# Point mutations in a nanobody against UPF0301 protein ERX46_10745

The target was UPF0301 protein ERX46_10745 from Crocinitomicaceae.

Target sequence: MAIDLSFENKRKPRKGRVLISDPFSKDDYFGRSVVYMCDYNSEGTFGFVLTNFLDIDLSEVAKNFPDVGANIGIGGPVQTENIFFIHTLGDGLPGSIEVDDGIYIGGDYDLLTEQLNDGTADPSKVRFFLGYSGWDPGQLEEEINRNNWIVAPVLNPLEIMDTSITDIWQRFMKREGKKYDILSRAPIDFNDN

Starting nanobody (numbered sequentially along the chain): QVQLQESGGGLVQAGGSLRLSCKASGISFSFSEVTWYRQAPGKERELVALINGLAVIKTVDSVKGRFTISRDNVQNTVYLEMNNLKPEDTAVYYCNAEKMLSGVEYWGQGTQVTVSS

The predicted pose of the binder on its target:
């Protein structure tokens, strides 16, 4: 029996799941990335790329943001001049919308910065992004059908909230089984024919 | 076609409260940036508060702590809860929605809020 190294999705997308990119994609933005889906419905999909960290502190680029060591990533190519965030602060940040399993999006930005400044919010429970990723209606389904992504659950909020983890894509691939672990170790040009 | 319908305006005494609603058809607010603006007579239209499709909320300093914006995705409605109203809050309040993926904007017709002393 030949070894089957096909990159093939087995799960339906839904909010609170991740998209794991094809190991051989050469896309500058999404290659070897993991995207957290914040919403998925008939209007489309939006989410954040978890794997594109910037080497800057958020206090360096955001007006009146406290110096609490908050790193920022690039969440996607849409509205890259705007700051977005996910968090596990629960009811502590009004206006937030729960995505899944205690992970929330948004809320009152000014209140968040006040709570970070006075220490009532734990900065390790918040993750910040410039921009977001968006798919038009039907677009994500087409990309999945072309095997550009596989869908995986988030089993523990720290899998997406812990910014000290720099190999997120490889961890999700390894979690999916031996085939995907092998694929994650291949060089990006391995499947060039 | 897209329609934004505002409601909840009226006459209220200073210190009172009102809740404005902006209900949409033809557009999903979970994929839109929704902004409340206001325009007092003889003044330029000014931003009051916004909530985007990723639920980031921003409120201008002049109404911070008194006004709260929120979204109900089931009703496809954005609210502006206005507390401790002051005569300077008197204005026509407008709902604006900008689709996050396309950038297309829509406006409501406005609702009058009048705060008497």
């Amino acid at each position: 029996m030949a070894i089957d190294l096909s990159f093939e999705n087995k799960r339906k997308p839904r909010k609170g799941r991740v998209l794991i990119s094809d190991p051989f994609s050469k896309d500058d933005y999404f290659g070897r990335s993991v995207v957290y889906m914040c919403d998925y419905n008939s209007e489309g999909t939006f989410g954040f790329v978890l794997t594109n960290f910037l080497d800057i502190d958020l206090s360096e680029v955001a007006k009146n943001f406290p110096d609490v060591g908050a790193n920022i990533g690039i969440g996607g190519p849409v509205q890259t001049e705007n700051i977005f965030f996910i968090h596990t602060l629960g009811d502590g940040l009004p206006g937030s919308i729960e995505v899944d399993d205690g992970i929330y999006i948004g809320g009152d930005y000014d209140l968040l910065t006040e709570q970070l400044n006075d220490g009532t919010a734990d900065p390790s429970k918040v993750r910040f992004f410039l921009g977001y990723s968006g798919w038009d209606p039907g677009q994500l389904e087409e990309e999945i059908n072309r095997n550009n992504w596989i869908v995986a659950p988030v089993l523990n909020p720290l899998e997406i909230m812990d910014t000290s983890i720099t190999d997120i894509w490889q961890r999700f691939m390894k979690r999916e089984g031996k085939k995907y672990d092998i694929l994650s170790r291949a060089p990006i040009d391995f499947n060039d024919n | 076609q897209v329609q934004l319908q505002e409601s909840g305006g009226g006459l209220v005494q200073a210190g009172g409260s009102l809740r404005l609603s902006c209900k949409a058809s033809g557009i999903s607010f979970s994929f839109s940036e929704v902004t409340w603006y206001r325009q007092a007579p003889g003044k330029e239209r000014e931003l009051v508060a916004l909530i985007n499709g990723l639920a980031v909320i921003k409120t201008v300093d002049s109404v911070k702590g008194r006004f709260t914006i929120s979204r109900d995705n089931v009703q496809n409605t954005v609210y502006l809860e206005m507390n401790n109203l002051k005569p300077e809050d008197t204005a026509v309040y407008y709902c604006n929605a900008e689709k996050m993926l396309s950038g297309v904007e829509y406006w409501g017709q406005g609702t009058q809020v009048t705060v008497s002393s």

All structures and mutation effects described here came from computational prediction, not from measurement.

## 1. F31Y

F31Y, in the binder's CDR1, lowered predicted affinity relative to the starting design. F31 had rested against target residues D39, N41, E43, G44, T45 and F46. Tyrosine added hydrogen bonds to D39 and N41 but lost contact with G44 and T45, and binder S28 lost contact with target E43. The new bonds apparently did not make up for the looser fit, and the starting design was kept.

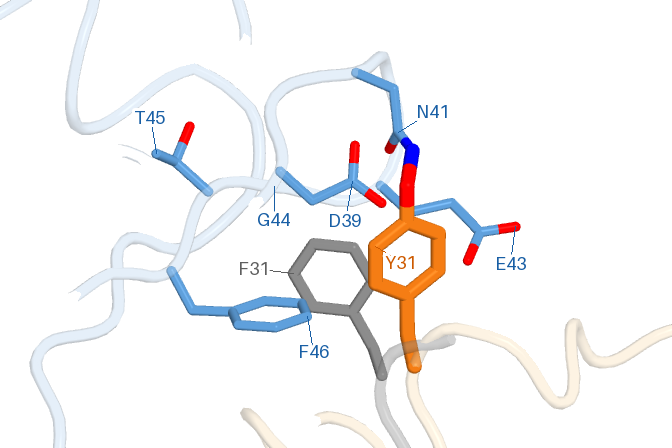
Close-up of F31Y with target D39, N41, E43, G44, T45 and F46, showing the old side chain in gray, the new one in orange and target residues in blue. The close-ups each come from a single predicted structure, whose polar contacts are dashed; the description keeps to bonds found in a majority of the models.

## 2. N52D

The CDR2 mutation N52D was predicted to boost binding. Both asparagine and aspartate only grazed target F84. Elsewhere, binder R71 gained contact with target I97, while the backbone of binder M100 lost its hydrogen bond to target Y132. These changes offered no clear explanation for the gain. This variant became the best design so far.

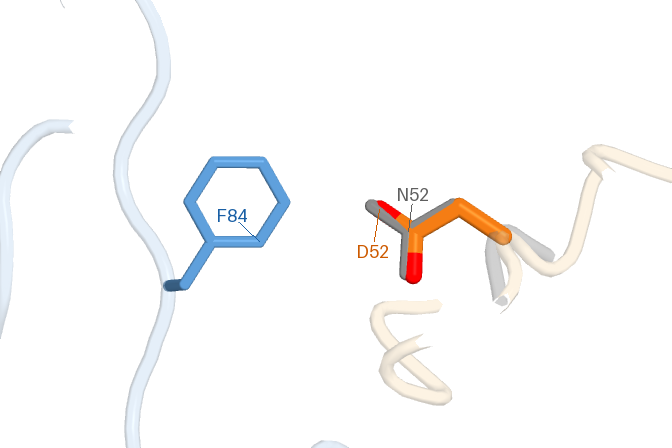
N52D shown with target F84.

## 3. I57W

Predicted affinity was far lower with I57W in CDR2. The binder's I57 had lain against target G95, G107 and D108, with its backbone hydrogen-bonded to the backbones of G107 and Y109. The tryptophan variant could not be placed reliably on the target. Its large ring may have crowded a site where the two main chains must approach closely. I57 was retained.

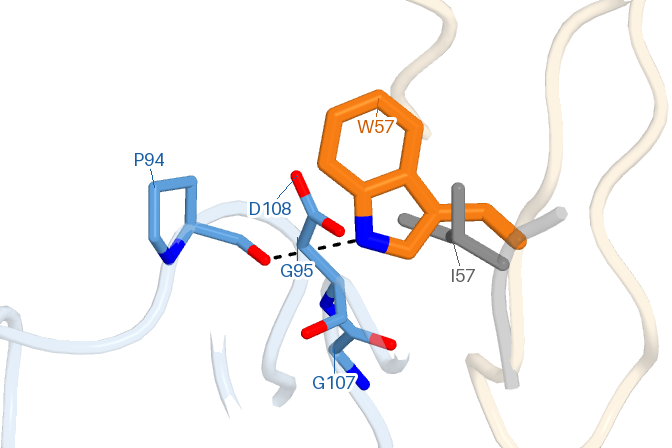
I57W with target P94, G95, G107 and D108.

## 4. G53W

G53W, also in CDR2, was predicted to diminish binding sharply and was discarded. The glycine had made only marginal contact with target F46, and with tryptophan the binding arrangement became uncertain. Glycine takes up little room and allows backbone angles that other residues disfavor, so either crowding or loop strain could have been responsible.

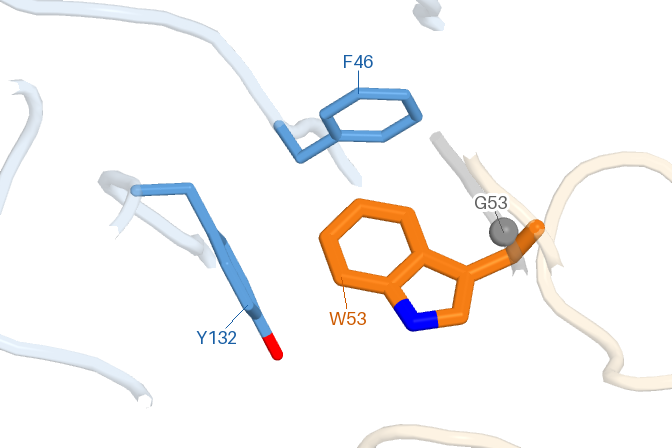
G53W beside target F46 and Y132.

## 5. M100I

In CDR3, M100I gave a much lower predicted affinity. Isoleucine touched target F46 and Y132 just as methionine had, and the only contact lost was between binder S28 and target E43. The contacts thus did little to explain so large a drop, although flexible, unbranched methionine may fit against the aromatic rings better than β-branched isoleucine. M100 stayed.

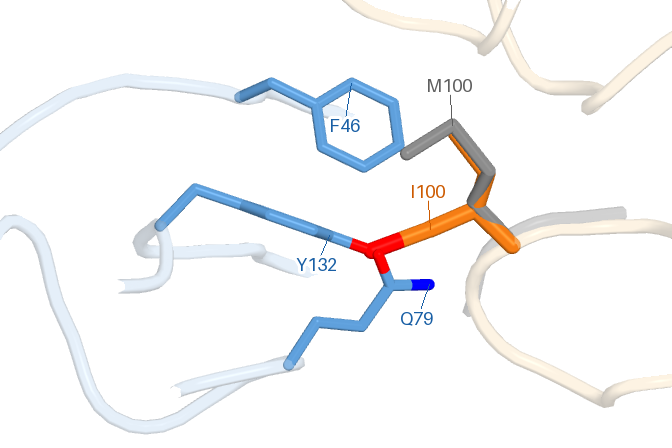
M100I with target F46, Q79 and Y132.

## 6. F31R

Predicted affinity was higher with F31R in CDR1. Arginine kept the phenylalanine's contacts with target E43, G44 and F46, though not T45. It also formed a salt bridge with D39 and hydrogen bonds to N41 and the G44 backbone. A long side chain with a positive, hydrogen-donating tip probably suited this acidic patch better than either aromatic ring had.

Elsewhere, binder S28 now hydrogen-bonded to target E43, binder K58 met target Y109, and the binder's M100 backbone regained its bond to target Y132. Binder S30 and R71 lost their links to target D39 and I97, respectively. The best design so far now carried N52D and F31R.

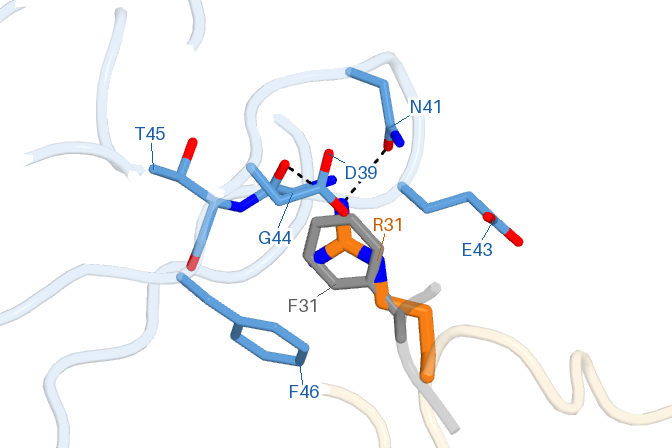
F31R among target D39, N41, E43, G44, T45 and F46.

## 7. G53Y

G53Y caused a large fall in predicted affinity and was not kept. Whereas the CDR2 glycine had only brushed target F46, tyrosine reached target Y132. However, binder R31 and L54 lost contact with target G44 and F48, respectively, and the binder's M100 backbone lost its bond to target Y132. The added bulk seemed to disturb neighboring parts of the interface.

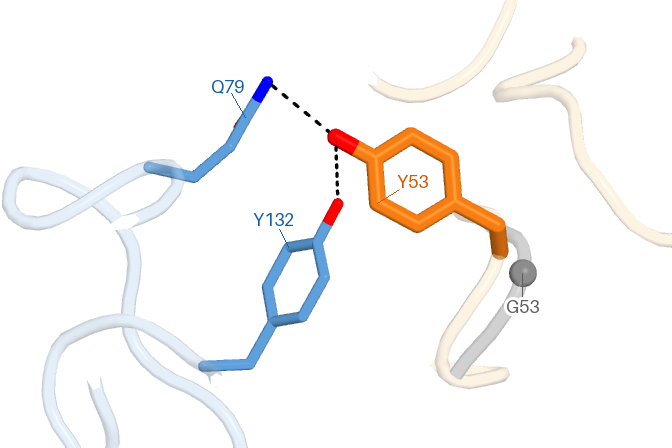
G53Y with target Q79 and Y132.

## 8. S28D

The CDR1 mutation S28D left predicted affinity essentially unchanged. Serine had hydrogen-bonded to target E43, while aspartate, which shares that residue's negative charge, made no stable contact. The backbone hydrogen bond to target Y132 shifted from binder M100 to L101. The serine's bond therefore appeared dispensable, but with no gain from the change, S28 remained.

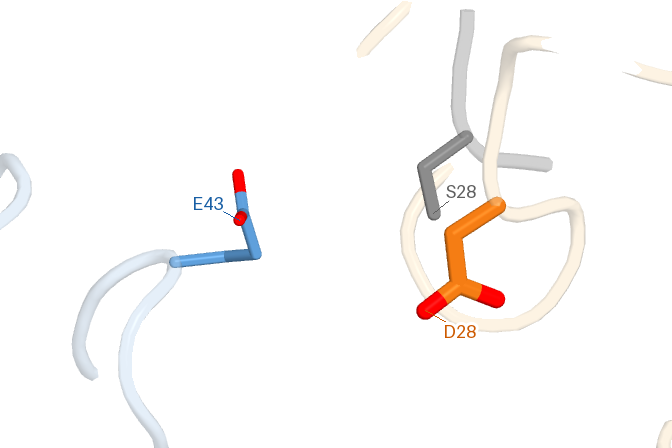
S28D next to target E43.

## 9. G53P

G53P was predicted to diminish binding. Like glycine, proline made only slight contact with target F46. Binder R31 lost target G44, binder L101 exchanged target F46 for D136, and binder S30 gained a hydrogen bond to target E43. The salt bridge from binder K64 moved from target D110 to E114. Proline's rigid backbone may have altered how CDR2 sat, at a smaller cost than the large aromatic residues. Glycine was kept.

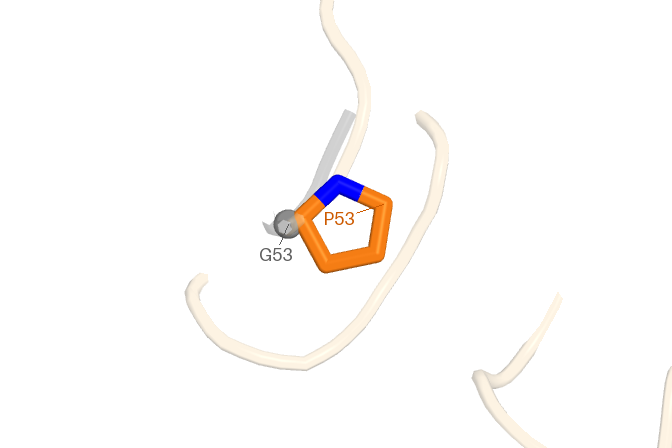
Close-up of G53P, with no target residue near enough to be drawn.

## 10. T59E

Predicted affinity dropped steeply with T59E in CDR2. Threonine had sat at the edge of contact with target D110, and glutamate placed a negative charge close to both D108 and D110. Repulsion probably outweighed the new contacts made by binder S30, A55 and L101 with target E43, G106 and D136, respectively. The mutation was dropped.

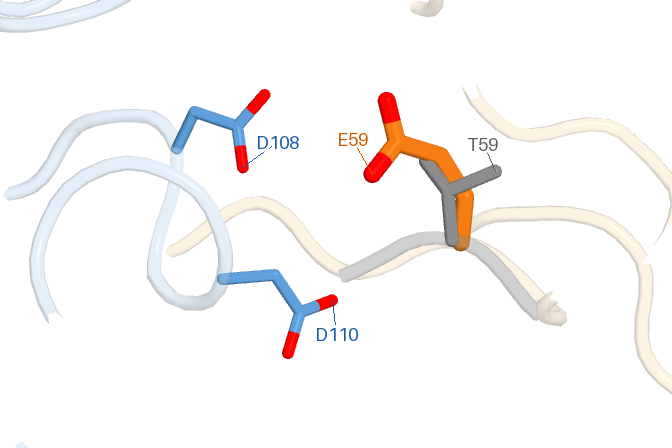
T59E near target D108 and D110.

## 11. I57T

With I57T, predicted affinity was lower than that of the best design so far. Threonine preserved the backbone hydrogen bonds to target G107 and Y109 but lacked isoleucine's close fit against G107 and D108. Binder M100 also lost its backbone bond to target Y132. The side chain thus appeared to contribute beyond the main-chain pairing, and isoleucine was retained.

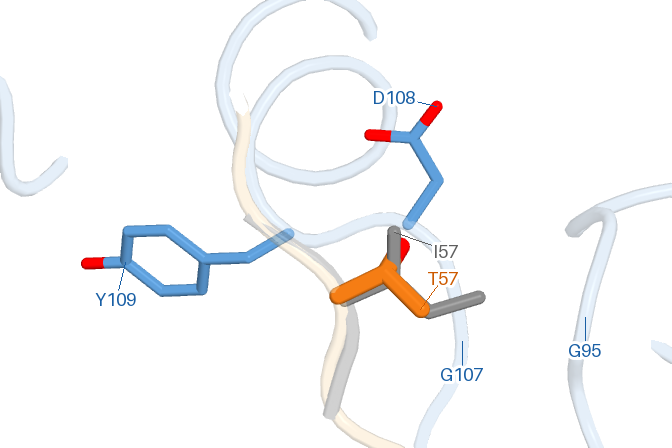
I57T with target G95, G107, D108 and Y109.

## 12. R31W

Replacing the CDR1 arginine through R31W reduced predicted affinity. Tryptophan covered target D39, N41, E43, G44, T45 and F46 and hydrogen-bonded to D39, but lacked the salt bridge and the bonds to N41 and G44. Binder S28 lost its bond to target E43 and binder L101 lost target V78, while binder D52 moved closer to target F84. Broad coverage seemed to be worth less here than complementary charge, and R31 stayed.

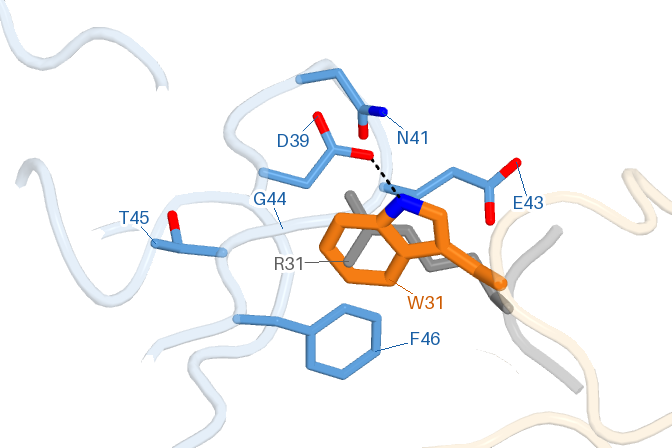
R31W among target D39, N41, E43, G44, T45 and F46.

## 13. D52L

D52L was predicted to diminish binding severely. The CDR2 aspartate had hardly contacted target F84, yet the leucine variant had no dependable modelled position on the target. Direct contacts did not account for this. Asparagine and aspartate may both support the loop's shape through polar interactions that leucine cannot make. D52 was retained.

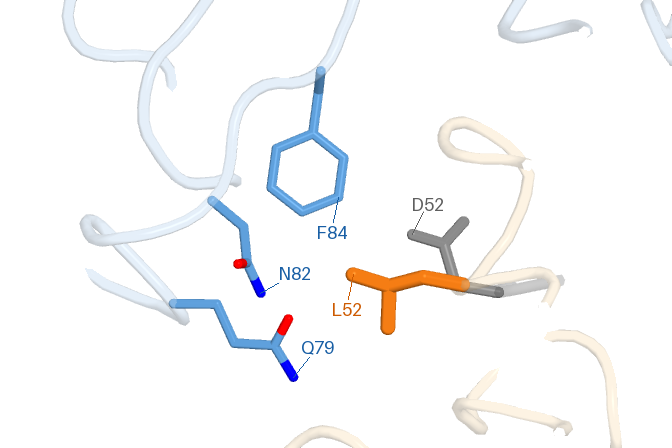
D52L with target Q79, N82 and F84.

## 14. L54M

Predicted affinity was about the same with L54M in CDR2. Methionine occupied the same hydrophobic site as leucine, formed by target F46, F48, F84, I105 and Y132. Binder K64 switched its salt bridge from target D110 to E114, and binder M100 lost its backbone bond to target Y132. The site appeared to accept either similarly sized nonpolar side chain, and L54 was left in place.

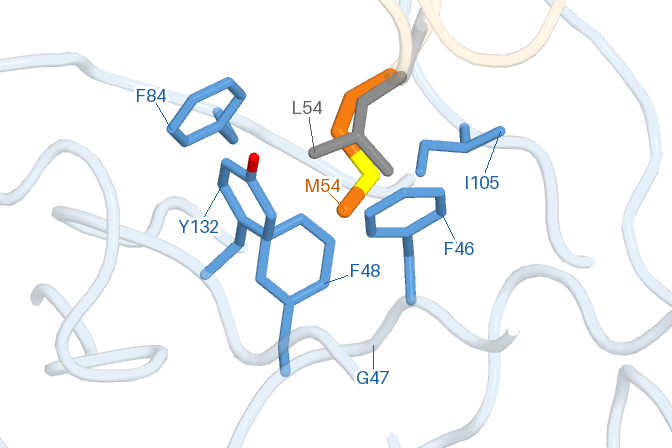
L54M with target F46, G47, F48, F84, I105 and Y132.

## 15. A55F

The CDR2 mutation A55F greatly lowered predicted affinity. Phenylalanine kept alanine's contact with target I97 and its backbone bond to G107, and also reached I105. However, binder R31 and L101 lost contact with target G44 and F46, respectively, and binder M100 lost its backbone bond to target Y132. Accommodating the ring may have shifted the other loops, so A55 remained.

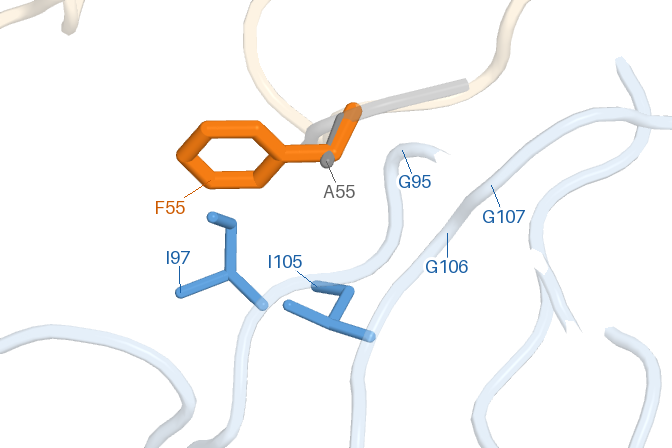
A55F with target G95, I97, I105, G106 and G107.

## 16. R31L

Predicted affinity was much lower with R31L. Leucine still touched target E43, G44 and F46 but could form neither the salt bridge nor arginine's hydrogen bonds. Binder S30 gained bonds to target D39 and N41, and binder S28 now bonded to target E43 through its backbone. Binder K58 and L101 lost target Y109 and V78, respectively. Leucine probably fared poorly because it offered neither arginine's charge nor tryptophan's broad surface. R31 was kept.

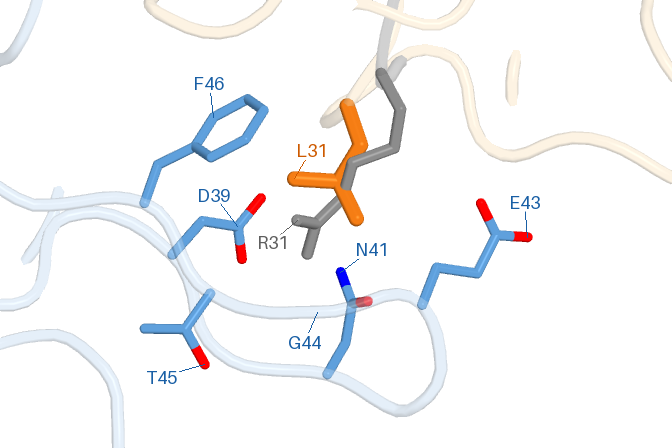
R31L among target D39, N41, E43, G44, T45 and F46.

## 17. I57D

I57D was predicted to diminish binding strongly and was not adopted. Isoleucine had fitted against target G107 and D108 and paired its backbone with G107 and Y109, whereas the aspartate variant yielded no trustworthy complex. Lost nonpolar contact and repulsion from D108 were plausible causes. Together with the tryptophan and threonine variants, this suggested a preference for a medium-sized hydrophobic residue.

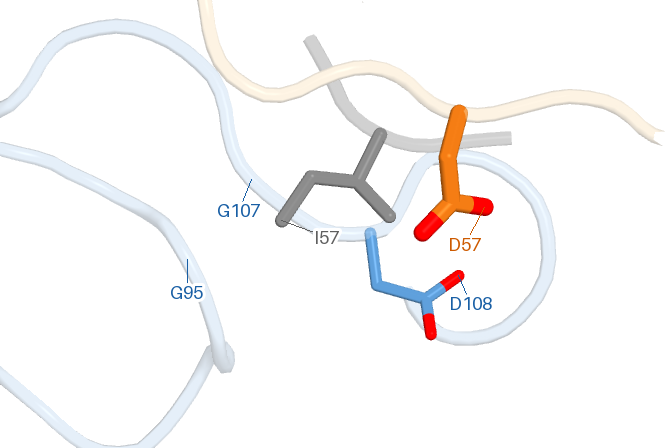
I57D with target G95, G107 and D108.

## 18. V56D

A large loss of predicted affinity followed V56D in CDR2. Valine had nestled against target F84 and F85, and with aspartate the model could not settle on a binding mode. Burying a charge against these aromatic strand residues would probably be costly. V56 was retained.

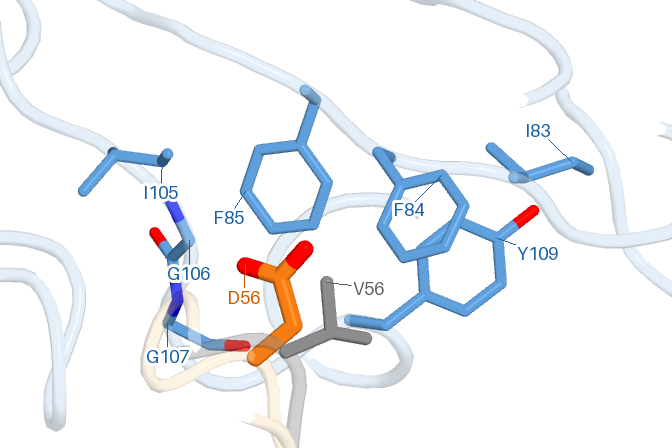
V56D, laid onto the earlier design's pose, with target I83, F84, F85, I105, G106, G107 and Y109.

## Final design and target preferences

The best design overall was variant 6, carrying N52D and F31R. Its predicted affinity was far higher than that of the starting nanobody, and its interface was modelled with confidence.

Final sequence: QVQLQESGGGLVQAGGSLRLSCKASGISFSRSEVTWYRQAPGKERELVALIDGLAVIKTVDSVKGRFTISRDNVQNTVYLEMNNLKPEDTAVYYCNAEKMLSGVEYWGQGTQVTVSS

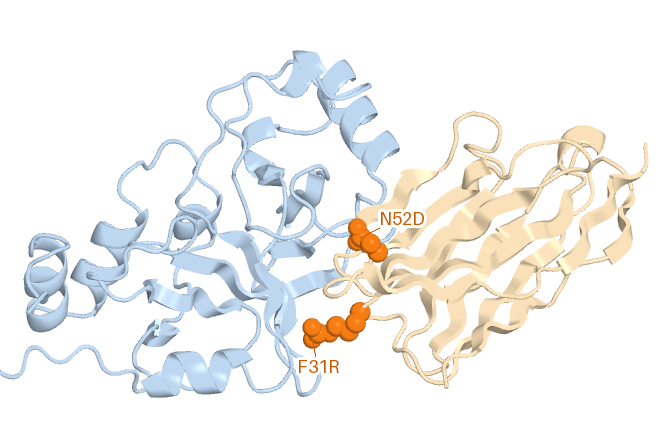
The final complex, with the target in pale blue, the binder in pale orange and the side chains that differ from the start as orange spheres.

The predictions favored a hydrophobic CDR2 core anchored by backbone hydrogen bonds. Binder position 54 accepted leucine or methionine in the site around target F46, F48 and F84. Position 55 preferred small alanine beside target I97, position 56 nonpolar valine against target F84 and F85, and position 57 isoleucine along target G107 and D108. Glycine at 53 and aspartate at 52 were favored despite little direct contact, possibly for their effect on loop shape.

Around this core, the predictions favored arginine at binder position 31, paired with target D39, whereas position 28 tolerated serine or aspartate. In CDR3, methionine was preferred to isoleucine at position 100, against target F46 and Y132, and the neighboring L101 added further nonpolar contact. The changes to avoid, on these predictions, were bulky aromatics at binder positions 53, 55 and 57, proline at 53, leucine at 52, loss of the positive charge at 31, a smaller polar residue at 57, and negative charge at 56, 57 or 59.